Researcher: The target is the archaeal hydrogenase accessory protein HypB: MHRIEVEAEVDLLAENKRLAEENRKFFKEKGILAVNIMGAIGSGKTLLIEKTIERLNDLKVGAILGDVVCKADYERVSRHGIKAEAINTGKECHLDAHLVHHKIRKFEDVDILLIENVGNLICPVDFDLGEDLRVVMVSVTEGDDVVEKHPKIFTIADVVIINKVRLAEFVGADVEKMKRDVEKLNSRAKLILMDLKEGIGLEEWINYLRDEYVSRNSG

The starting design is a 65-residue minibinder: DEETEELIRLINEYMDERKSLSYHDYLLRFIYLYKKMGFGDDREEYYRVYDKVLDAFEEYVERRQ

Backbone model:
């Protein structure tokens, strides 16, 4: 990367910060709770969004789906009849504030905006979207050392979801170790043990979201 | 607006030369050219232009898979 590309890289990062603040202002002005859902492929992000839509039928939920090249997650979520937009990242491993800013005016009338980030535990760390909540989702099937291997993303999390906990015994994963690893890295994060297919932890997640939405609009 | 279309054309040429479908490469080239072509410091103009550039990126990738 030559000097010209380095200068443009600095400008890009500065623009991302500026646009993240514009997004944050937009969400605040419109009373939108914006949720950035991060996690590796197979962690359960799309299913979490689907289950959230089903349980929050009294609120207007919108979704932005970050796909690499295909629209599979968009199509799954769109079938629920909510406002949904897909973002094609062209093989990029994260969303950024530019991509979100490009879409957010379509959601000015929703109560909660669920943003499914690209399926990665590394890249999204450095890219503020202007969201209110950062959710990091992992599955026990990724191994009970997954938190230990990816410490940075857990340090920024507001919520950590450990999914597929019914499978822990079968794959030999120590859920208590995963919990301790999260607590060591980020003692402020809300930790939810979940199994979406069995409905475990879903009510806790839904209640948390409702409380955050009420808190945002109280004041 | 004709300047914005020239900008997009130049980005697409650059991407074709690199054989890249990378959003990062596309946006980085946009940032470089936006400054180089002298678009100025108006924030509303920046937002208007980059919205068109992002639409162009989506089309660019869709045509090439």
């Amino acid at each position: 990367m030559h000097r010209i590309e380095v200068e443009a890289e600095v400008d890009l990062l500065a623009e991302n910060k500026r646009l993240a603040e514009e997004n944050r202002k937009f969400f605040k002005e419109k009373g939108i709770l914006a949720v950035n859902i991060m996690g590796a492929i197979g962690s359960g992000k799309t299913l979490l969004i689907e289950k959230t839509i089903e349980r929050l039928n009294d609120l207007k939920v919108g979704a932005i789906l970050g796909d690499v090249v295909c629209k599979a997650d968009y199509e799954r979520v769109s079938r629920h009849g909510i406002k949904a937009e897909a973002i094609n990242t062209g093989k990029e491993c994260h969303l950024d504030a530019h991509l979100v800013h490009h879409k957010i005016r379509k959601f000015e009338d929703v109560d909660i905006l669920l943003i499914e980030n690209v399926g990665n535990l590394i890249c999204p760390v450095d890219f503020d979207l202007g969201e209110d909540l950062r959710v990091v989702m992992v599955s026990v099937t990724e191994g009970d050392d997954v938190v230990e291997k990816h410490p940075k993303i857990f340090t920024i999390a507001d919520v950590v979801i450990i999914n597929k906990v019914r499978l822990a015994e079968f794959v030999g994963a120590d859920v208590e170790k995963m919990k301790r690893d999260v607590e060591k890295l980020n003692s402020r994060a809300k930790l939810i043990l979940m199994d979406l297919k069995e409905g475990i932890g879903l009510e806790e997640w839904i209640n948390y979201l409702r409380d955050e939405y009420v808190s945002r609009n109280s004041g | 607006d004709e300047e914005t279309e020239e900008l997009i054309r130049l980005i697409n040429e650059y991407m074709d030369e690199r054989k890249s479908l990378s959003y990062h490469d596309y946006l980085l080239r946009f940032i470089y050219l936006y400054k180089k072509m002298g678009f100025g410091d108006d924030r509303e103009e920046y937002y208007r232009v980059y919205d068109k550039v992002l639409d162009a990126f989506e089309e660019y990738v869709e045509r090439r898979q």

Where does it sit?

Modeller: Its second and third helices lie against helical stretches of the target around A8 to L19 and H98 to H102, and reach loop residues including E92 and D96. All structures and outcomes here are computed, not measured.

Researcher: Is the L28I variant predicted to strengthen or weaken binding?

Modeller: Neither; predicted binding stays about the same. On the binder's second helix, leucine rests against target A8 and E9. Isoleucine, similarly hydrophobic, keeps both contacts and adds target L12 without evident benefit. The starting design remains the baseline.

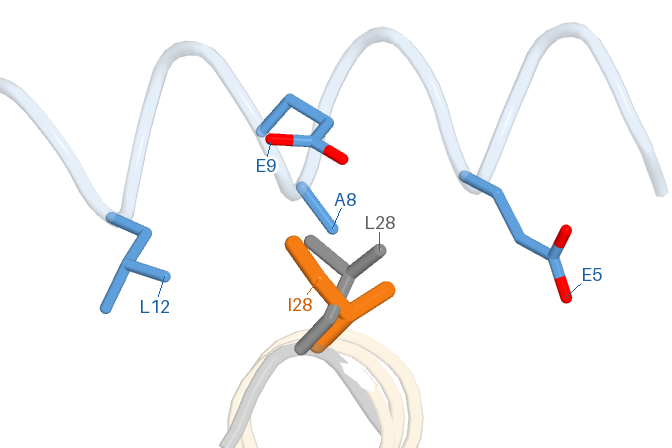
Binder L28I near target A8, E9 and L12, with the old side chain gray, the new one orange and target residues blue. These views use one predicted model apiece and draw its polar contacts as dashes; the discussion ignores those that don't recur across predictions.

Researcher: Does L27M/Y47H reduce binding?

Modeller: No, it is predicted to increase it, and this becomes the baseline. M27, on the second helix, keeps leucine's contacts with target L12 and H98. On the third, H47 stays against target H101 but trades tyrosine's packing on L19 for a hydrogen bond to E22. Binder F57 loses target T89. The new bond may help, but neither mutation can be credited separately.

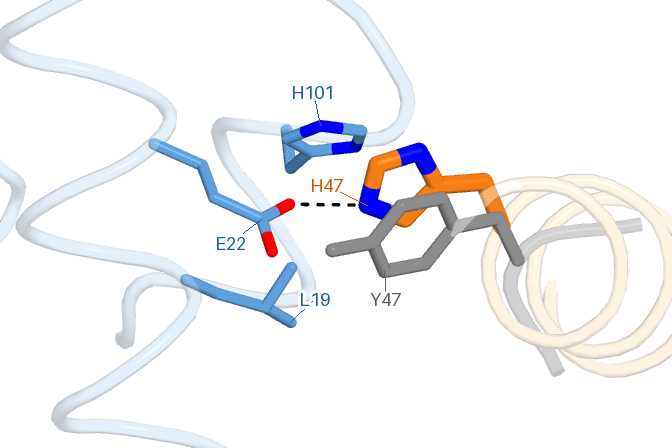
Binder Y47H beside target L19, E22 and H101.

Researcher: Does D51H push affinity up or down?

Modeller: Up, by prediction, so it joins the baseline. The third-helix aspartate touches and hydrogen-bonds to target H102. Histidine does both and also reaches H101, suggesting that a ring covers this histidine pair better. Binder L54 and F57 also gain contacts with target L99 and G90, respectively.

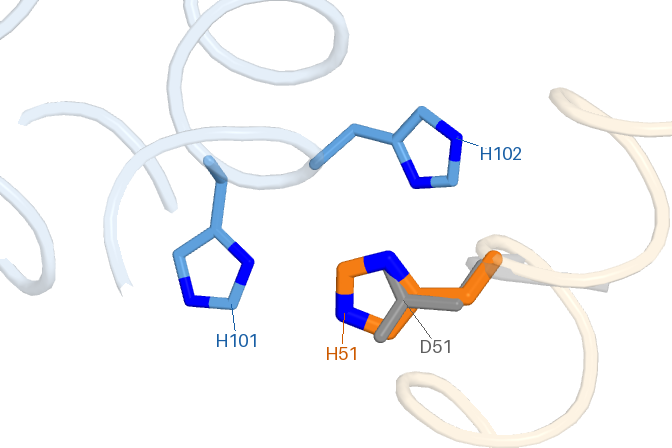
Binder D51H with target H101 and H102.

Researcher: Should M27H/L54S strengthen or weaken binding?

Modeller: It is predicted to weaken it greatly. In the baseline, binder M27 meets target L12 and H98, while L54, on the third helix, meets H98, L99 and H102. The variant cannot be placed reliably, so its contacts are unknown. Making both hydrophobic side chains polar probably costs packing, though this design cannot apportion the loss.

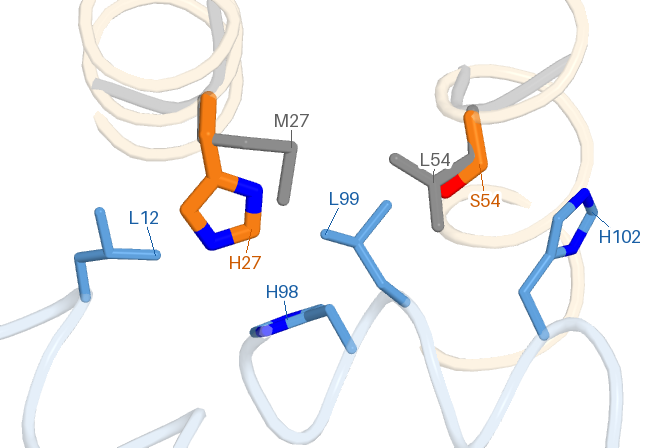
M27H/L54S laid onto the earlier design's pose, near target L12, H98, L99 and H102.

Researcher: Does L28I reduce binding on the current baseline?

Modeller: No, predicted binding holds. Both isomers touch target A8, E9 and L12, so the patch seems indifferent to where the side chain branches. Binder F57 loses target G90, and the baseline keeps leucine.

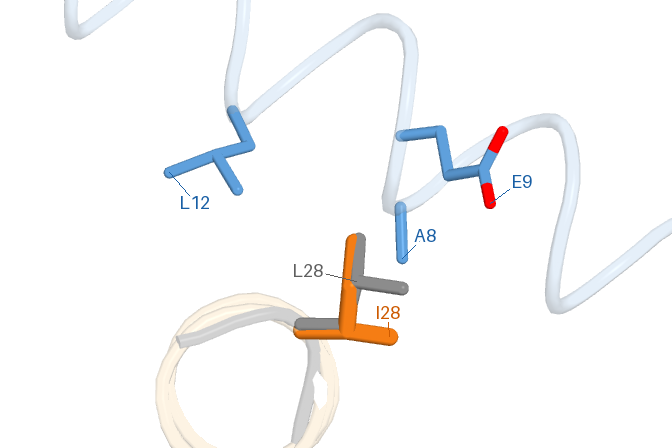
Binder L28I against target A8, E9 and L12.

Researcher: Which way does Y50M move affinity?

Modeller: Sharply up, in the predictions, and it is carried forward. Tyrosine on the third helix lies against target L19, H98 and H101, hydrogen-bonding to H101 and the backbone of H102. Methionine keeps the packing without those bonds. A flexible, nonpolar chain may fit here better than a rigid ring, though the contacts alone don't explain so large a gain. Elsewhere, binder R43 gains packing against target R18, and binder L54 loses target L99.

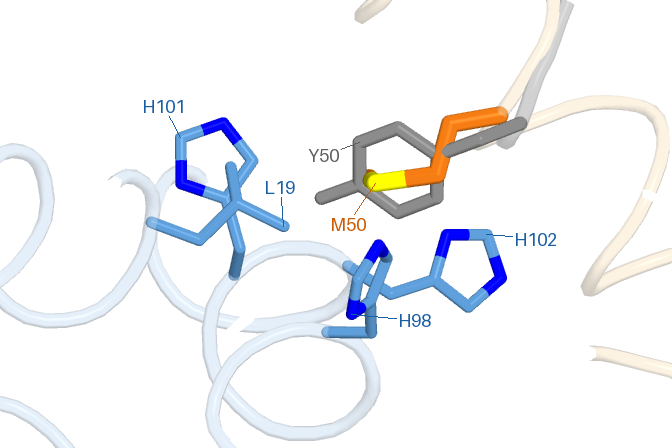
Binder Y50M among target L19, H98, H101 and H102.

Researcher: Is L28N expected to strengthen or weaken binding?

Modeller: It is expected to weaken it. Leucine spans target A8, E9 and L12, whereas asparagine reaches only A8, and binder H24 loses its backbone hydrogen bond to target E92. Since isoleucine is tolerated, hydrophobic character seems to be what matters.

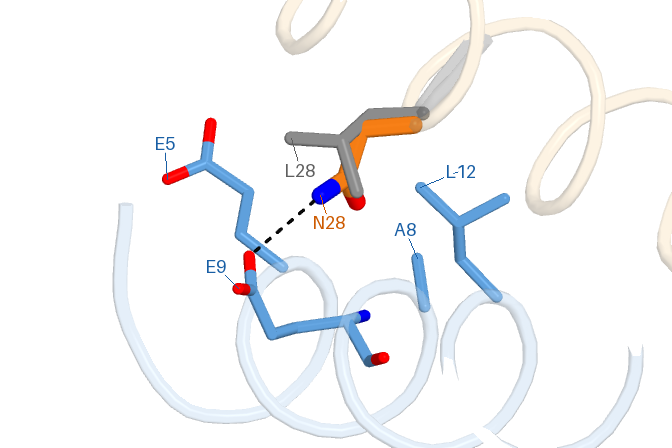
Binder L28N near target A8, E9 and L12.

Researcher: Does R18F in the binder reduce binding?

Modeller: No, modelled binding is about the same. This position is on the first helix, where neither arginine nor phenylalanine makes a consistent contact with the target. The baseline keeps arginine.

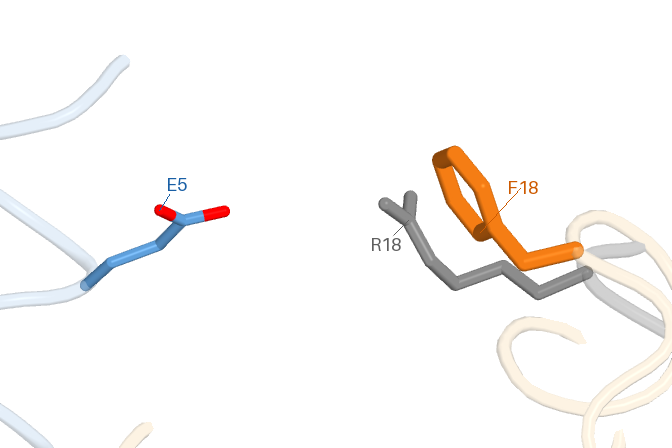
Binder R18F with target E5.

Researcher: Does Y46N send affinity up or down?

Modeller: Far down, by prediction. On the third helix, Y46 leans on target E15 and H98 and hydrogen-bonds to H98. No dependable arrangement emerges with asparagine. It can form hydrogen bonds too, but probably lacks the reach and broad surface of the ring.

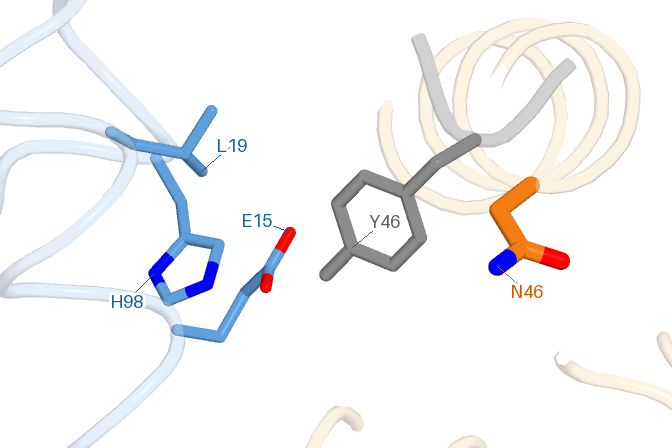
Binder Y46N beside target E15, L19 and H98.

Researcher: Would H47L strengthen or weaken binding?

Modeller: Neither; computed binding is roughly level. Histidine hydrogen-bonds to target E22 and rests on H101, while leucine only grazes those residues and L19. That bond therefore looks dispensable here. The baseline retains histidine.

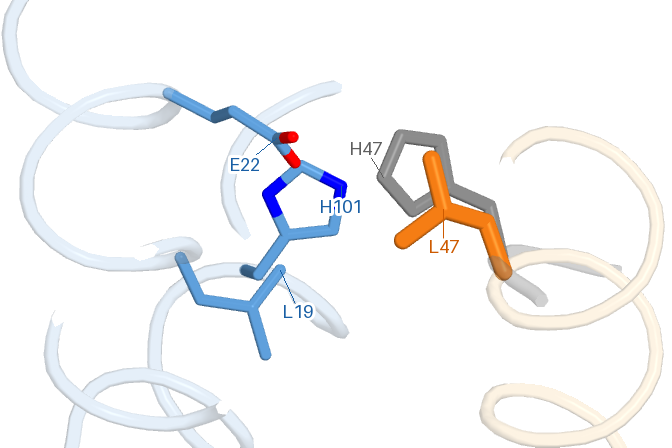
Binder H47L near target L19, E22 and H101.

Researcher: Does L54S alone reduce binding?

Modeller: Yes, predicted binding falls steeply. Leucine sits against target H98 and H102, and with serine the binder has no trustworthy placement. A small polar side chain presumably cannot cover those rings. This mutation could account for the M27H/L54S result, leaving the effect of M27H unknown.

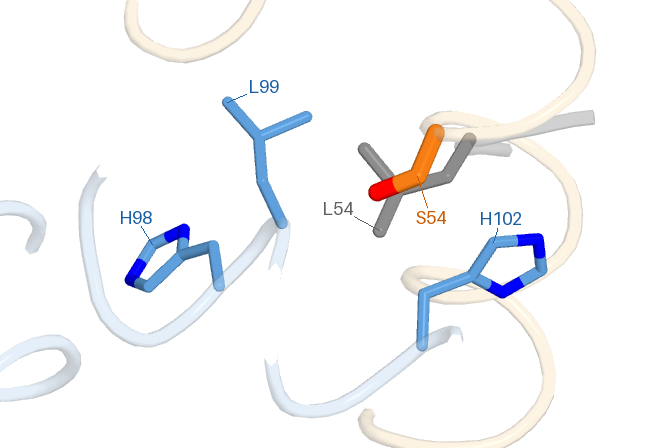
Binder L54S with target H98, L99 and H102.

Researcher: What is your view of H47L/M50N: affinity up or down?

Modeller: Predicted affinity goes a long way down. Binder L47 touches target H101 but lacks the bond to E22. N50 merely brushes target L19, H98 and H101, where methionine packs, and binder H51 loses target H101. Because H47L alone changes little, the shorter, polar residue at 50 is the likely cause.

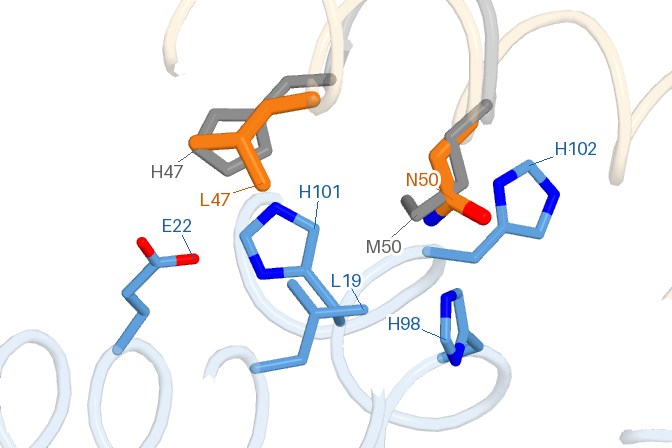
Binder H47L/M50N among target L19, E22, H98, H101 and H102.

Researcher: Is Y23R/L54Y predicted to strengthen or weaken binding?

Modeller: Predicted to weaken it severely. Binder Y23, on the second helix, lies against target E92, D96 and L99 and hydrogen-bonds to D96, while binder L54 covers target H98 and H102. The variant's position is too uncertain to assign contacts. Arginine may lose the ring's packing despite its acidic neighbours, or tyrosine may crowd the histidines; the effects cannot be separated.

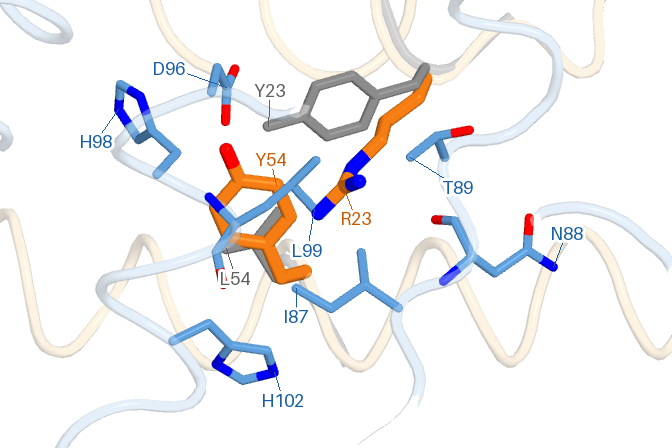
Y23R/L54Y laid onto the earlier design's pose, near target D96, H98, L99 and H102.

Researcher: Does Y23W reduce binding?

Modeller: Yes, it lowers predicted binding, although tryptophan keeps tyrosine's partners and the hydrogen bond to target D96. Binder L21 and Q65 gain contacts with target K91 and N88, while binder L28 and F57 lose target L12 and G90. The larger ring may shift the binder, but the contacts give no clear explanation.

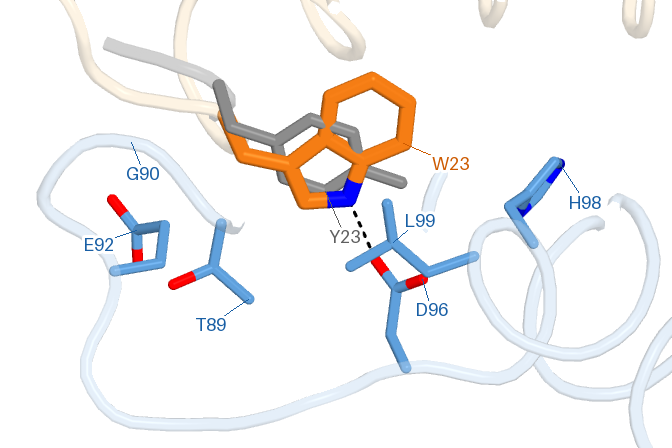
Binder Y23W beside target E92, D96 and L99.

Researcher: Does R43F raise or lower affinity?

Modeller: It lowers modelled affinity. This third-helix arginine forms salt bridges with target E15 and E22, despite lying against the positively charged target R18. Phenylalanine keeps only the packing on R18, so the bridges apparently outweigh the repulsion. Binder H24 also loses its backbone bond to target E92, and binder M50 loses target L19.

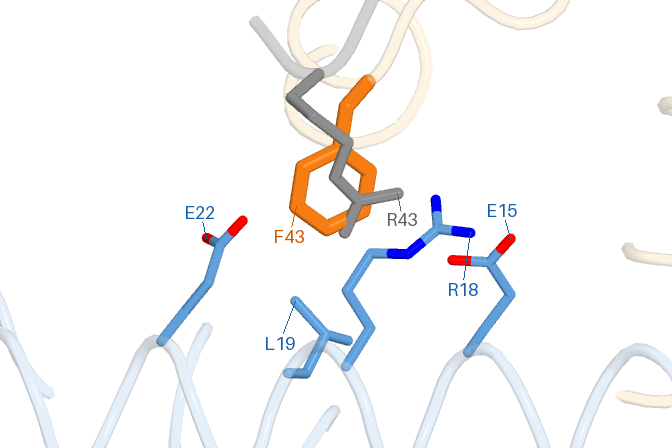
Binder R43F near target E15, R18, L19 and E22.

Researcher: Which design is best overall?

Modeller: The one carrying L27M/Y47H/Y50M/D51H. It is predicted to bind far better than the start, with a confidently modelled interface: DEETEELIRLINEYMDERKSLSYHDYMLRFIYLYKKMGFGDDREEYHRVMHKVLDAFEEYVERRQ

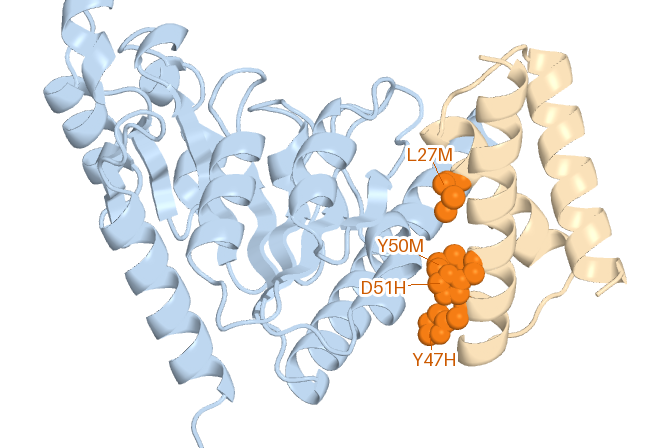
The final complex, with the target pale blue, the binder pale orange and side chains that differ from the start as orange spheres.

Researcher: What does this target want from a binder?

Modeller: The predictions favor close packing around target H98, H101 and H102, supplied by tyrosine at binder position 46, methionine at 50, histidine at 51 and leucine at 54. Around that core, they prefer tyrosine to tryptophan at 23, leucine or isoleucine at 28, and arginine at 43 to pair with the target's glutamates. Binder M27 and H47 help as a pair, although 47 also accepts leucine.

They disfavor short polar side chains at 28, 46, 54 and probably 50, as well as trading the salt bridges at 43 for an aromatic ring. Extra hydrogen bonds are no guarantee: at 50, the predictions strongly favor methionine's nonpolar packing over a hydrogen-bonded tyrosine.